The starting design is an 83-residue minibinder that lays three helices and a loop against a mostly helical surface of orotate phosphoribosyltransferase from Aspergillus.

Target: MSLSSAEKKRLRDRRAQQTLRTKKQQYTAQLEDKVAHCERYHDDSGTQHLLQVIEGLQRENQLLRNRQEGLKTLITSSLRRPLRDPERLAFGWLGYHYSKWLFNPTPETFAKLPTFMHPVEEQLRIPHPASLDMLIWPEIRVTLIREWEVYSRQRDDLFGFLACCLKVRWPWGESILERDERNELVIKKRFHEMIMCKEGWGITREFVGVWPDVVRGVDVGEVLMEIG

Starting binder: MNKVNKKKLKKIFDVSDLRFFYKFFPEFILLIFFSANGDDDSEKLFLEAFEIKRKNGPSSVRKIIKKLAKKGDFHEEFLKKIS

Predicted starting complex, target first:
């Protein structure tokens, strides 16, 4: 019996196709068997526990996705609205006076601190990074200090959001510095008064949306600031 | 007061804090070094450094910090950690 080279090739190709079909049939049968096994046992308490775990994981995944979208929004906002001079001056001024008091705690250095920056008990009792002491609202400081082991893994993201989302209630384009009669640079009196009271500060909606647990101790309606 | 203030500052602010300040508030880093040199008018120096930043942008302040590090006014190793 003599087969041509073309006939031998067709036979090899047919056998290869059959082998592939057999492997697909075996894999399909394995999957169908696994499904049938799950269906026979899906009404037990173990199945209900797994469904609860899946729902929990889905909620956590959605929270993480919301945080990712908030971060993308913050990055876009930062490219469009760089950190303003009023916030830079205010953070530097308050942080400077707080640092002076830490280095040299006297009645004179303490007197430079606005009331909202006076340390609360948690700042004295619980170990934490000193930068948390510079946050405007004592309630936010306390939350972060008490739960720092939770937030420390996200420190760069959290501080990035704070830098971009904490705002002074100061009009766009209005000056913050002036020269006195001796031509020396001074902080404008109205600006100084604004930054030295808690009500002169606000938080943007982006921060509250991404970090709702951080702000749970404040009245969000009072601290929320619109994007101008 | 100068070297002692720098040592106290490193004890108070960890590297992550200083890295954050260098990135977002480099004028605060300058203020620390003005204070560490024993200048009693550090509030005035802060405002003047801030005005330089406003005039020339925040990168101008970082350039000043790098120049001070080369002159030995900052620890170069310190700047590598916070950059």
């Amino acid at each position: 019996m003599s087969l041509s080279s073309a006939e031998k090739k067709r036979l090899r190709d047919r056998r290869a196709q059959q082998t592939l079909r057999t492997k697909k049939q075996q894999y399909t049968a394995q999957l169908e068997d696994k499904v049938a096994h799950c269906e026979r046992y899906h009404d037990d308490s173990g199945t209900q526990h797994l469904l609860q775990v899946i729902e929990g994981l889905q909620r956590e995944n959605q929270l993480l996705r919301n945080r990712q979208e908030g971060l993308k929004t913050l990055i876009t906002s930062s490219l469009r609205r760089p950190l303003r001079d009023p916030e830079r001056l205010a953070f530097g001024w308050l942080g400077y006076h707080y640092s002076k008091w830490l280095f040299n705690p006297t009645p004179e250095t303490f007197a430079k601190l606005p009331t909202f920056m006076h340390p609360v008990e948690e700042q004295l009792r619980i170990p934490h990074p000193a930068s948390l002491d510079m946050l405007i609202w004592p309630e936010i400081r306390v939350t972060l200090i008490r739960e720092w082991e939770v937030y420390s893994r996200q420190r760069d993201d959290l501080f990035g959001f704070l830098a971009c989302c904490l705002k002074v209630r100061w009009p766009w384009g209005e000056s913050i510095l002036e020269r006195d009669e001796r031509n020396e640079l001074v902080i404008k009196k109205r600006f100084h008064e604004m930054i030295m009271c808690k009500e002169g500060w606000g938080i943007t909606r982006e921060f509250v949306g991404v970090w709702p647990d951080v702000v749970r101790g404040v009245d969000v309606g009072e601290v929320l600031m619109e994007i101008g | 007061m100068n070297k002692v203030n720098k040592k106290k500052l490193k004890k108070i602010f960890d590297v992550s804090d200083l890295r954050f300040f260098y990135k977002f508030f480099p004028e605060f880093i300058l203020l620390i070094f003005f204070s560490a040199n024993g200048d009693d008018d550090s509030e005035k120096l802060f405002l003047e450094a801030f005005e330089i930043k406003r005039k020339n942008g925040p990168s101008s302040v970082r350039k000043i910090i790098k120049k001070l590090a080369k002159k030995g006014d900052f620890h170069e190793e310190f700047l590598k950690k916070i950059s």

The binder's Phe13 and Phe20 cover nonpolar patches around target Met134 and Phe159, while its Phe46, Leu47 and Phe50 cover another around target Leu89, Trp93 and Leu185. Binder Asp14 and Asp17 pair with target Arg155. All structures and binding effects here are computed estimates that await experimental confirmation.

Binder Glu27 forms a salt bridge with target Arg88, and binder Glu51 rests on target Leu185. Will the target be bound less tightly after E27L+E51D?

Result: No, about equally tightly in the prediction, so the starting design remains the current lead. Leu27 makes no lasting contact, while Asp51 touches target Leu177 and Leu185. The salt bridge seems dispensable, unless Asp51 compensates.

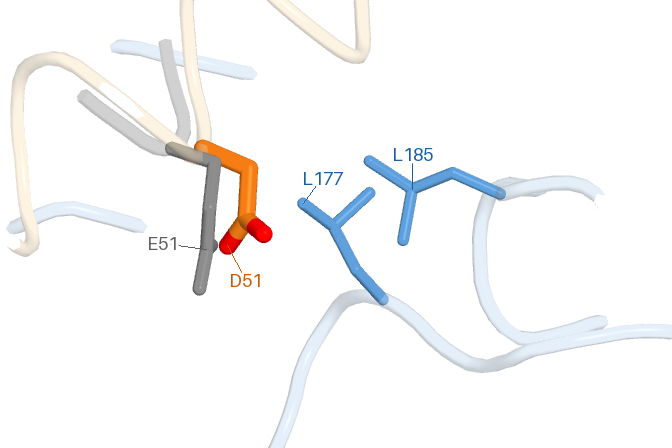
E51D beside target Leu177 and Leu185, with the old side chain gray, the new one orange and target residues blue. Only one of the repeated predictions is pictured each time, with dashes for its possible hydrogen bonds; a bond that most other predictions lack is treated as absent in the text.

Binder Glu43 touches target Trp93 and Tyr96, hydrogen-bonds to His97 and pairs with Lys112. Is E43R expected to keep, gain or lose binding?

Result: Likely to keep it, and the lead is unchanged. Arg43 gives up both polar links but still lies against Trp93 and Tyr96, suggesting that packing matters more than charge here.

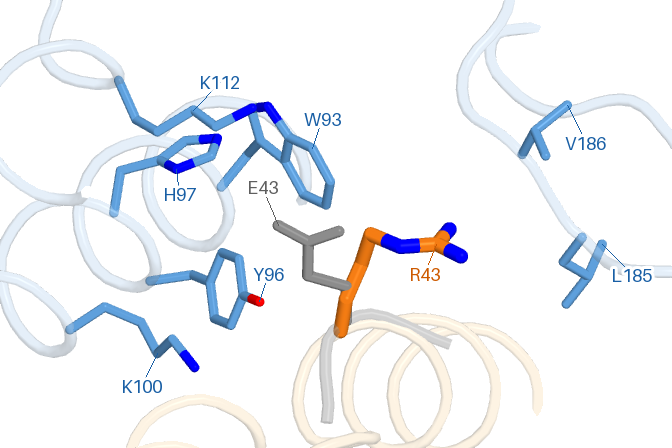
E43R with target Trp93, Tyr96, His97 and Lys112.

Binder Glu27 pairs with target Arg88, and binder Phe46 sits against target Leu89, Gly92 and Trp93. Which binds more strongly, E27I+F46H or the current lead?

Result: The lead is predicted to be stronger. The candidate cannot be placed reliably on the target. Since position 27 tolerates leucine, polar histidine in a greasy site is the likelier cause.

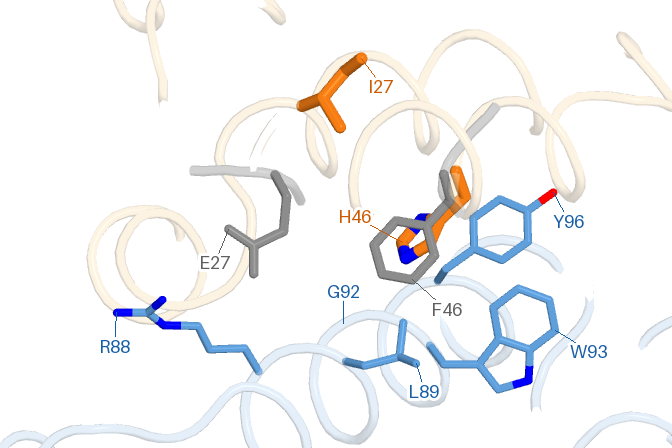
E27I+F46H with target Arg88, Leu89 and Trp93.

Binder Lys8 touches target Phe103, and binder Leu47 nestles among target Trp93, Leu185, Val186 and Ile187. Is K8E+L47Q a better, worse or equivalent binder?

Result: A far worse binder by prediction, with no dependable bound arrangement. Burying glutamine's amide among hydrophobic residues is probably costly, though the charge reversal may contribute.

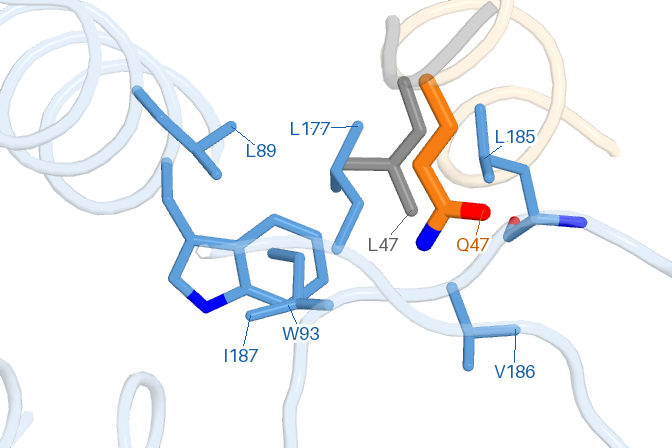
L47Q among target Trp93, Leu185, Val186 and Ile187.

Binder Phe13 reaches from a loop to target Ser99, Ala130 and Met134. Does F13V gain or lose affinity?

Result: It loses predicted affinity. Val13 has no persistent contact with the target, probably because it is too short to span the gap that the ring fills.

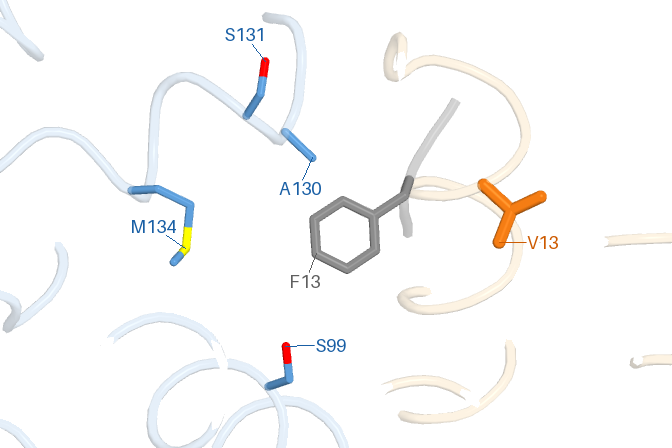
F13V with target Ser99, Ala130 and Met134.

Binder Phe20 lies on target Phe159 and Ala163, and binder Arg54 on target Asp85. Does F20V+R54Y reduce the binder's hold?

Result: Yes, the modelled hold is greatly reduced. No trustworthy placement emerges. Losing aromatic packing against Phe159 is a plausible cause, but the two mutations cannot be separated.

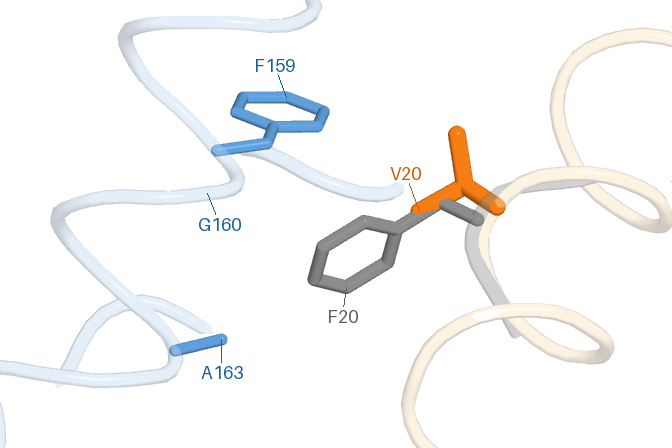
F20V, overlaid on the earlier design's pose, with target Phe159, Gly160 and Ala163.

Phe28, in the binder's second helix, presses against target Gly95 and Tyr96. Will the target be bound less tightly after F28Q?

Result: No, more tightly in the prediction, and this candidate becomes the current lead. Gln28 still touches Gly95, binder Ser35 now meets target Ser99 and Lys100, and binder Lys8 hydrogen-bonds to the backbone of target Phe103. A slimmer side chain may let the helix settle closer.

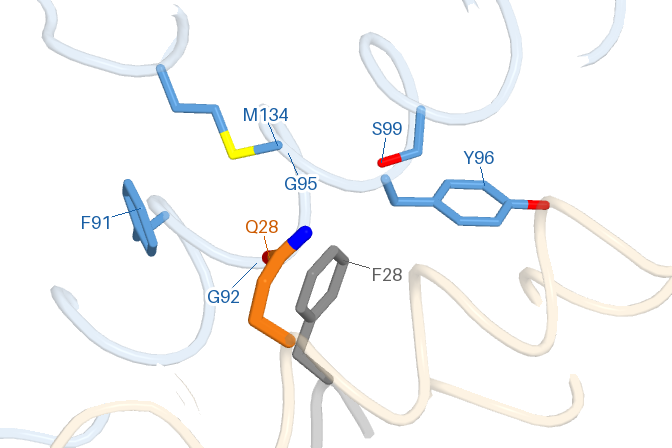
F28Q with target Gly95, Tyr96 and Ser99.

In this lead, binder Phe20 leans on target Phe159. Is F20W expected to keep, gain or lose binding?

Result: Likely to lose binding. Trp20 retains Phe159, but binder Phe13 comes away from target Ala130 and Met134. The larger ring may displace the neighboring loop.

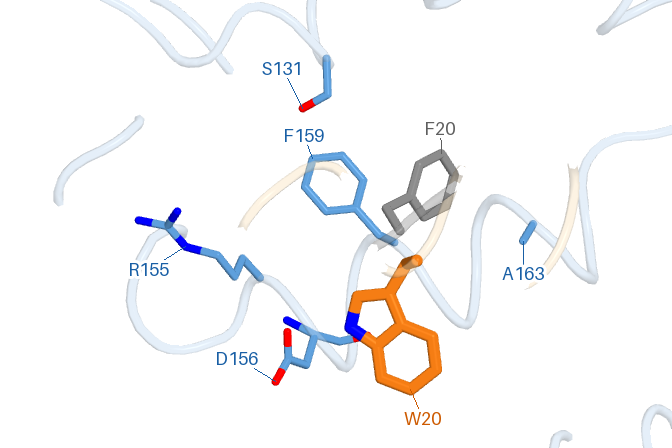
F20W with target Arg155, Phe159 and Ala163.

Binder Ser16 touches target Arg155. Binder Ser35 hydrogen-bonds to the backbone of target Tyr96 and contacts Ser99, Lys100 and Phe103. Which binds more strongly, S16R+S35A or the current lead?

Result: The candidate is predicted to be stronger, and both mutations carry forward. Arg16 forms a salt bridge with target Asp156 despite lying against positive Arg155, and Ala35 fits against Tyr96, Ser99 and Lys100. Either the new charge pair or the snug methyl group could be responsible.

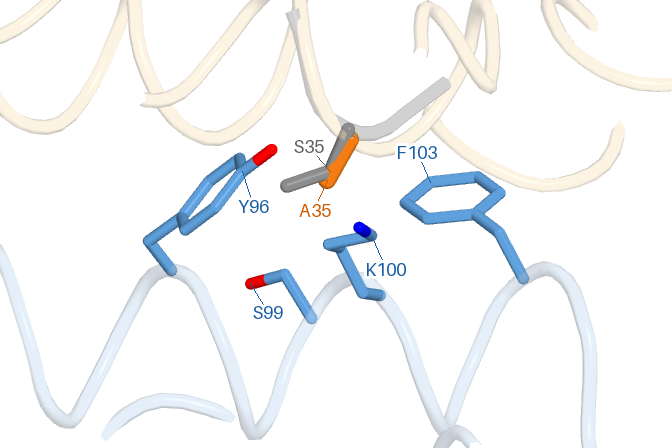
S35A with target Tyr96, Ser99, Lys100 and Phe103.

Binder Phe20 contacts target Phe159 and Ala163, and binder Phe46 contacts target Leu89 and Trp93. Is F20A+F46Y better, worse or equivalent?

Result: Far worse in computed binding. Ala20 reaches only Phe159, and binder Arg16 loses its salt bridge. Tyr46 keeps its packing and adds a hydrogen bond to the Leu89 backbone, so the missing ring at position 20 is the stronger suspect.

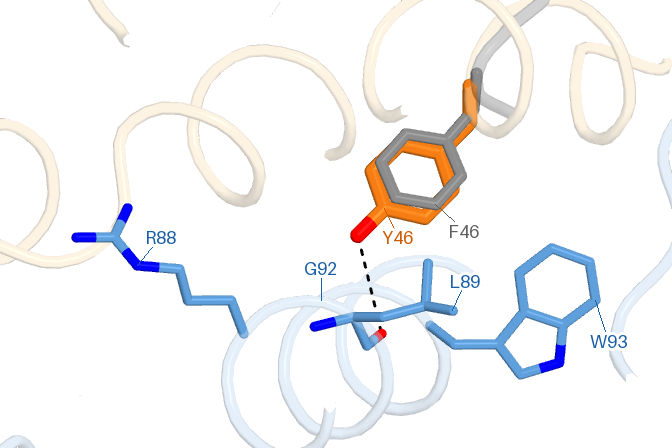
F46Y with target Leu89, Gly92 and Trp93.

Asp17, in the binder's first helix, hydrogen-bonds to target Ser131 and pairs with Arg155. Does D17F gain or lose affinity?

Result: It loses a great deal of predicted affinity. Phe17 only grazes Ser131. A nonpolar ring can replace neither polar link, which likely explains the drop.

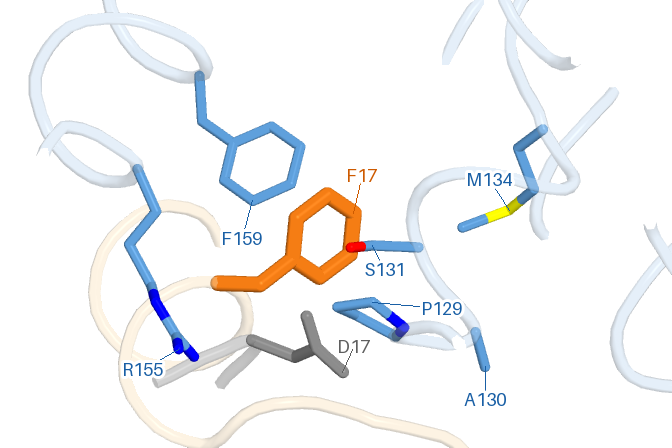
D17F with target Ser131 and Arg155.

Leu31, in the binder's second helix, lies over target Gly92 and Tyr96. Does L31F weaken the binder's hold?

Result: No, the modelled hold becomes firmer, making this the current lead. Phe31 keeps both partners, binder Phe46 gains contact with Tyr96, and binder Lys53 pairs with target Asp85. A flat ring may better cover the space that glycine leaves open.

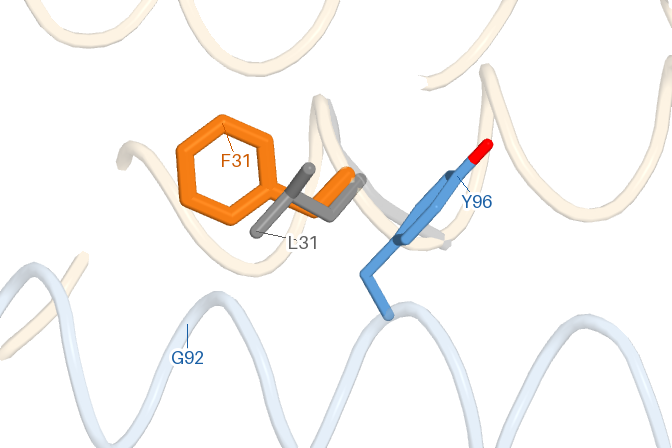
L31F with target Gly92 and Tyr96.

Binder Glu43 contacts target Trp93, Tyr96, His97 and Lys112, while binder Phe46 contacts target Leu89, Gly92, Trp93 and Tyr96. Will the target be bound less tightly after E43K+F46N?

Result: Yes, far less tightly by prediction, and the candidate finds no convincing position. Because a positive arginine is tolerated at position 43, trading the ring at 46 for a small polar amide probably does most of the harm.

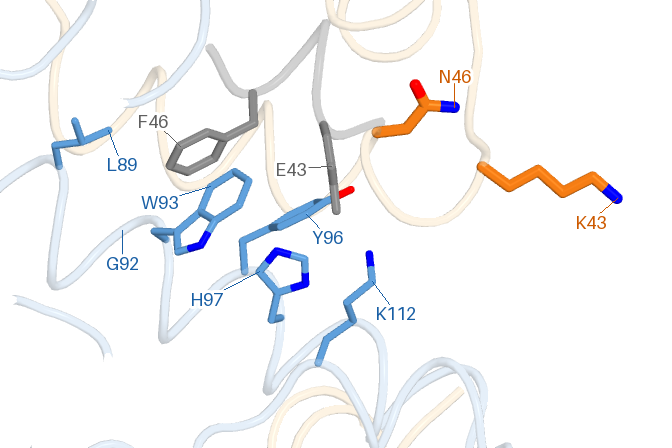
E43K+F46N, overlaid on the earlier design's pose, with target Leu89, Trp93, Tyr96 and Lys112.

Binder loop residue Phe25 touches target Arg88, Phe91 and Ala163, and binder Arg54 touches target Asp85. Which binds more strongly, F25L+R54H or the current lead?

Result: The lead is expected to bind more strongly. Leu25 keeps Phe91 and reaches target Leu83 but leaves Arg88 and Ala163, while His54 hydrogen-bonds to Asp85. Binder Phe21 and Phe24 also shed contacts, hinting at a loosened aromatic cluster.

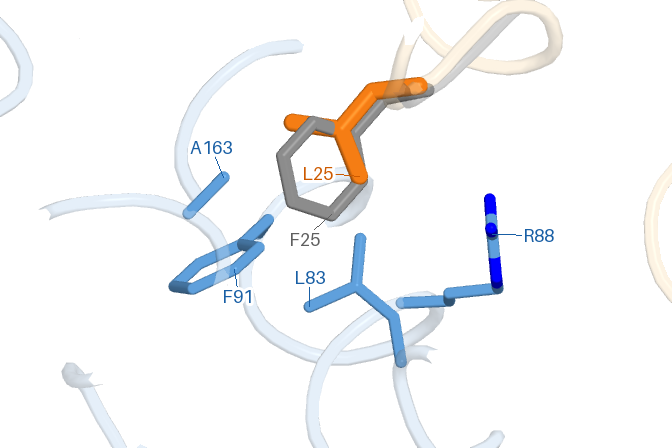
F25L with target Leu83, Arg88, Phe91 and Ala163.

Binder Phe13 rests on target Ala130 and Met134, and binder Phe25 on target Arg88, Phe91 and Ala163. Is F13I+F25L better, worse or equivalent?

Result: A worse binder, as computed. Ile13, like valine, fails to stay in contact, and Leu25 touches only target Leu83 and Arg88. New hydrogen bonds from binder Gln28 to the target backbone apparently cannot make up for the lost packing.

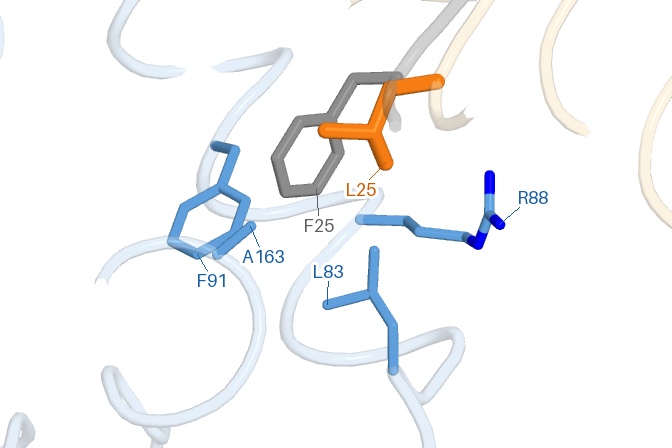
F25L among target Leu83, Arg88, Phe91 and Ala163.

Binder Leu47 lies along target strand residues Leu185, Val186 and Ile187, while Pro58, in the binder's fourth helix, has no regular target partner. Does L47F+P58K gain or lose affinity?

Result: It gains predicted affinity and becomes the current lead. Phe47 keeps the strand contacts and adds target Trp93 and Leu177, whereas Lys58 remains unengaged. Better filling of this hydrophobic pocket is the likely reason, although neither mutation is tested alone.

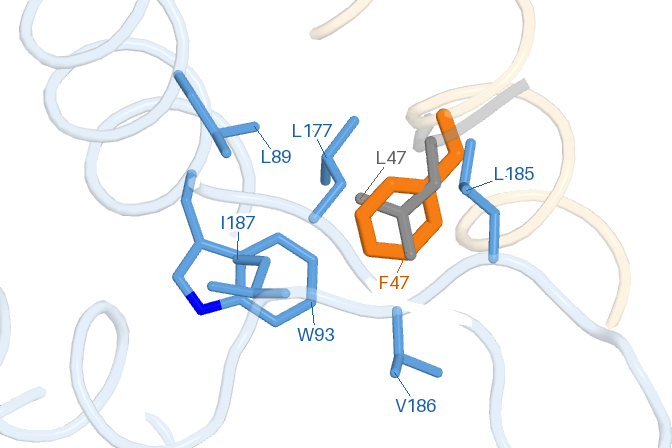
L47F with target Trp93, Leu177, Leu185 and Ile187.

Binder Asp17 hydrogen-bonds to target Ala130 and Ser131 and pairs with Arg155, while binder Lys53 sits near the like charge of target Arg88. Does D17F+K53Q reduce the binder's hold?

Result: Yes, the predicted hold is sharply reduced. Phe17 now packs against target Ser131, Met134 and Phe159, and Gln53 hydrogen-bonds to Arg88. Neither seems to compensate for the aspartate's polar network.

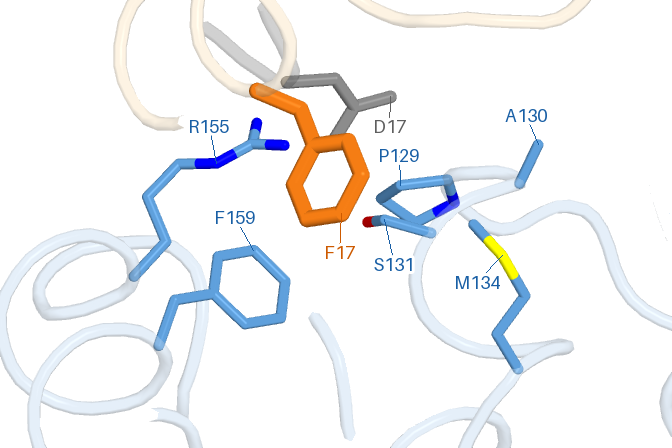
D17F with target Ser131, Met134, Arg155 and Phe159.

Binder Glu27 still forms its salt bridge with target Arg88. Is E27D expected to keep, gain or lose binding?

Result: Likely to lose binding, by a wide margin. Asp27 keeps the bridge, yet binder Asp14 and Arg16 lose theirs to target Arg155 and Asp156. The shorter side chain might pull the binder out of position, but the local contacts do not explain so large a loss.

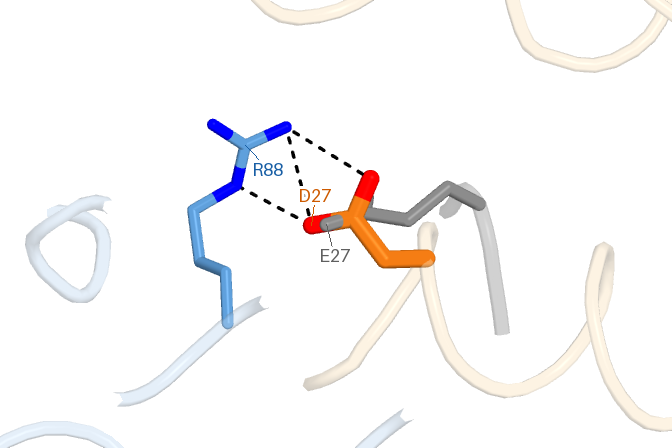
E27D with target Arg88.

The best design overall is S16R+F28Q+L31F+S35A+L47F+P58K, predicted to bind far better than the start, with a confidently modelled interface.

Final binder: MNKVNKKKLKKIFDVRDLRFFYKFFPEQILFIFFAANGDDDSEKLFFEAFEIKRKNGKSSVRKIIKKLAKKGDFHEEFLKKIS

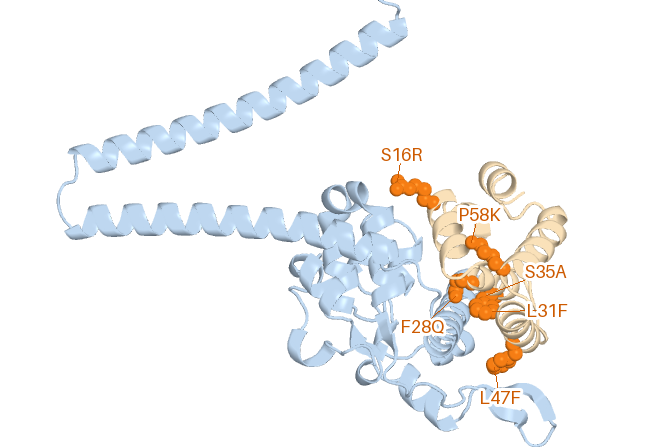
The final complex, with the target pale blue, the binder pale orange and side chains that differ from the start as orange spheres.

What does this target want from a binder? The predictions favor broad aromatic packing with a polar anchor. Phenylalanine suits binder position 13 against target Ala130 and Met134, position 20 against Phe159, and position 31 over Gly92 and Tyr96. Paired mutations suggest the same for position 25 near target Phe91, and for 46 and 47 around target Trp93.

The anchor is binder Asp17, joined to target Ser131 and Arg155. Glutamine is preferred over phenylalanine at binder position 28, and Arg16 and Ala35 are favored together, while position 43 tolerates a charge reversal. The predictions argue against shrinking the rings at 13 and 20, tryptophan at 20, phenylalanine at 17, aspartate at 27 and, less certainly, polar side chains at 46 and 47.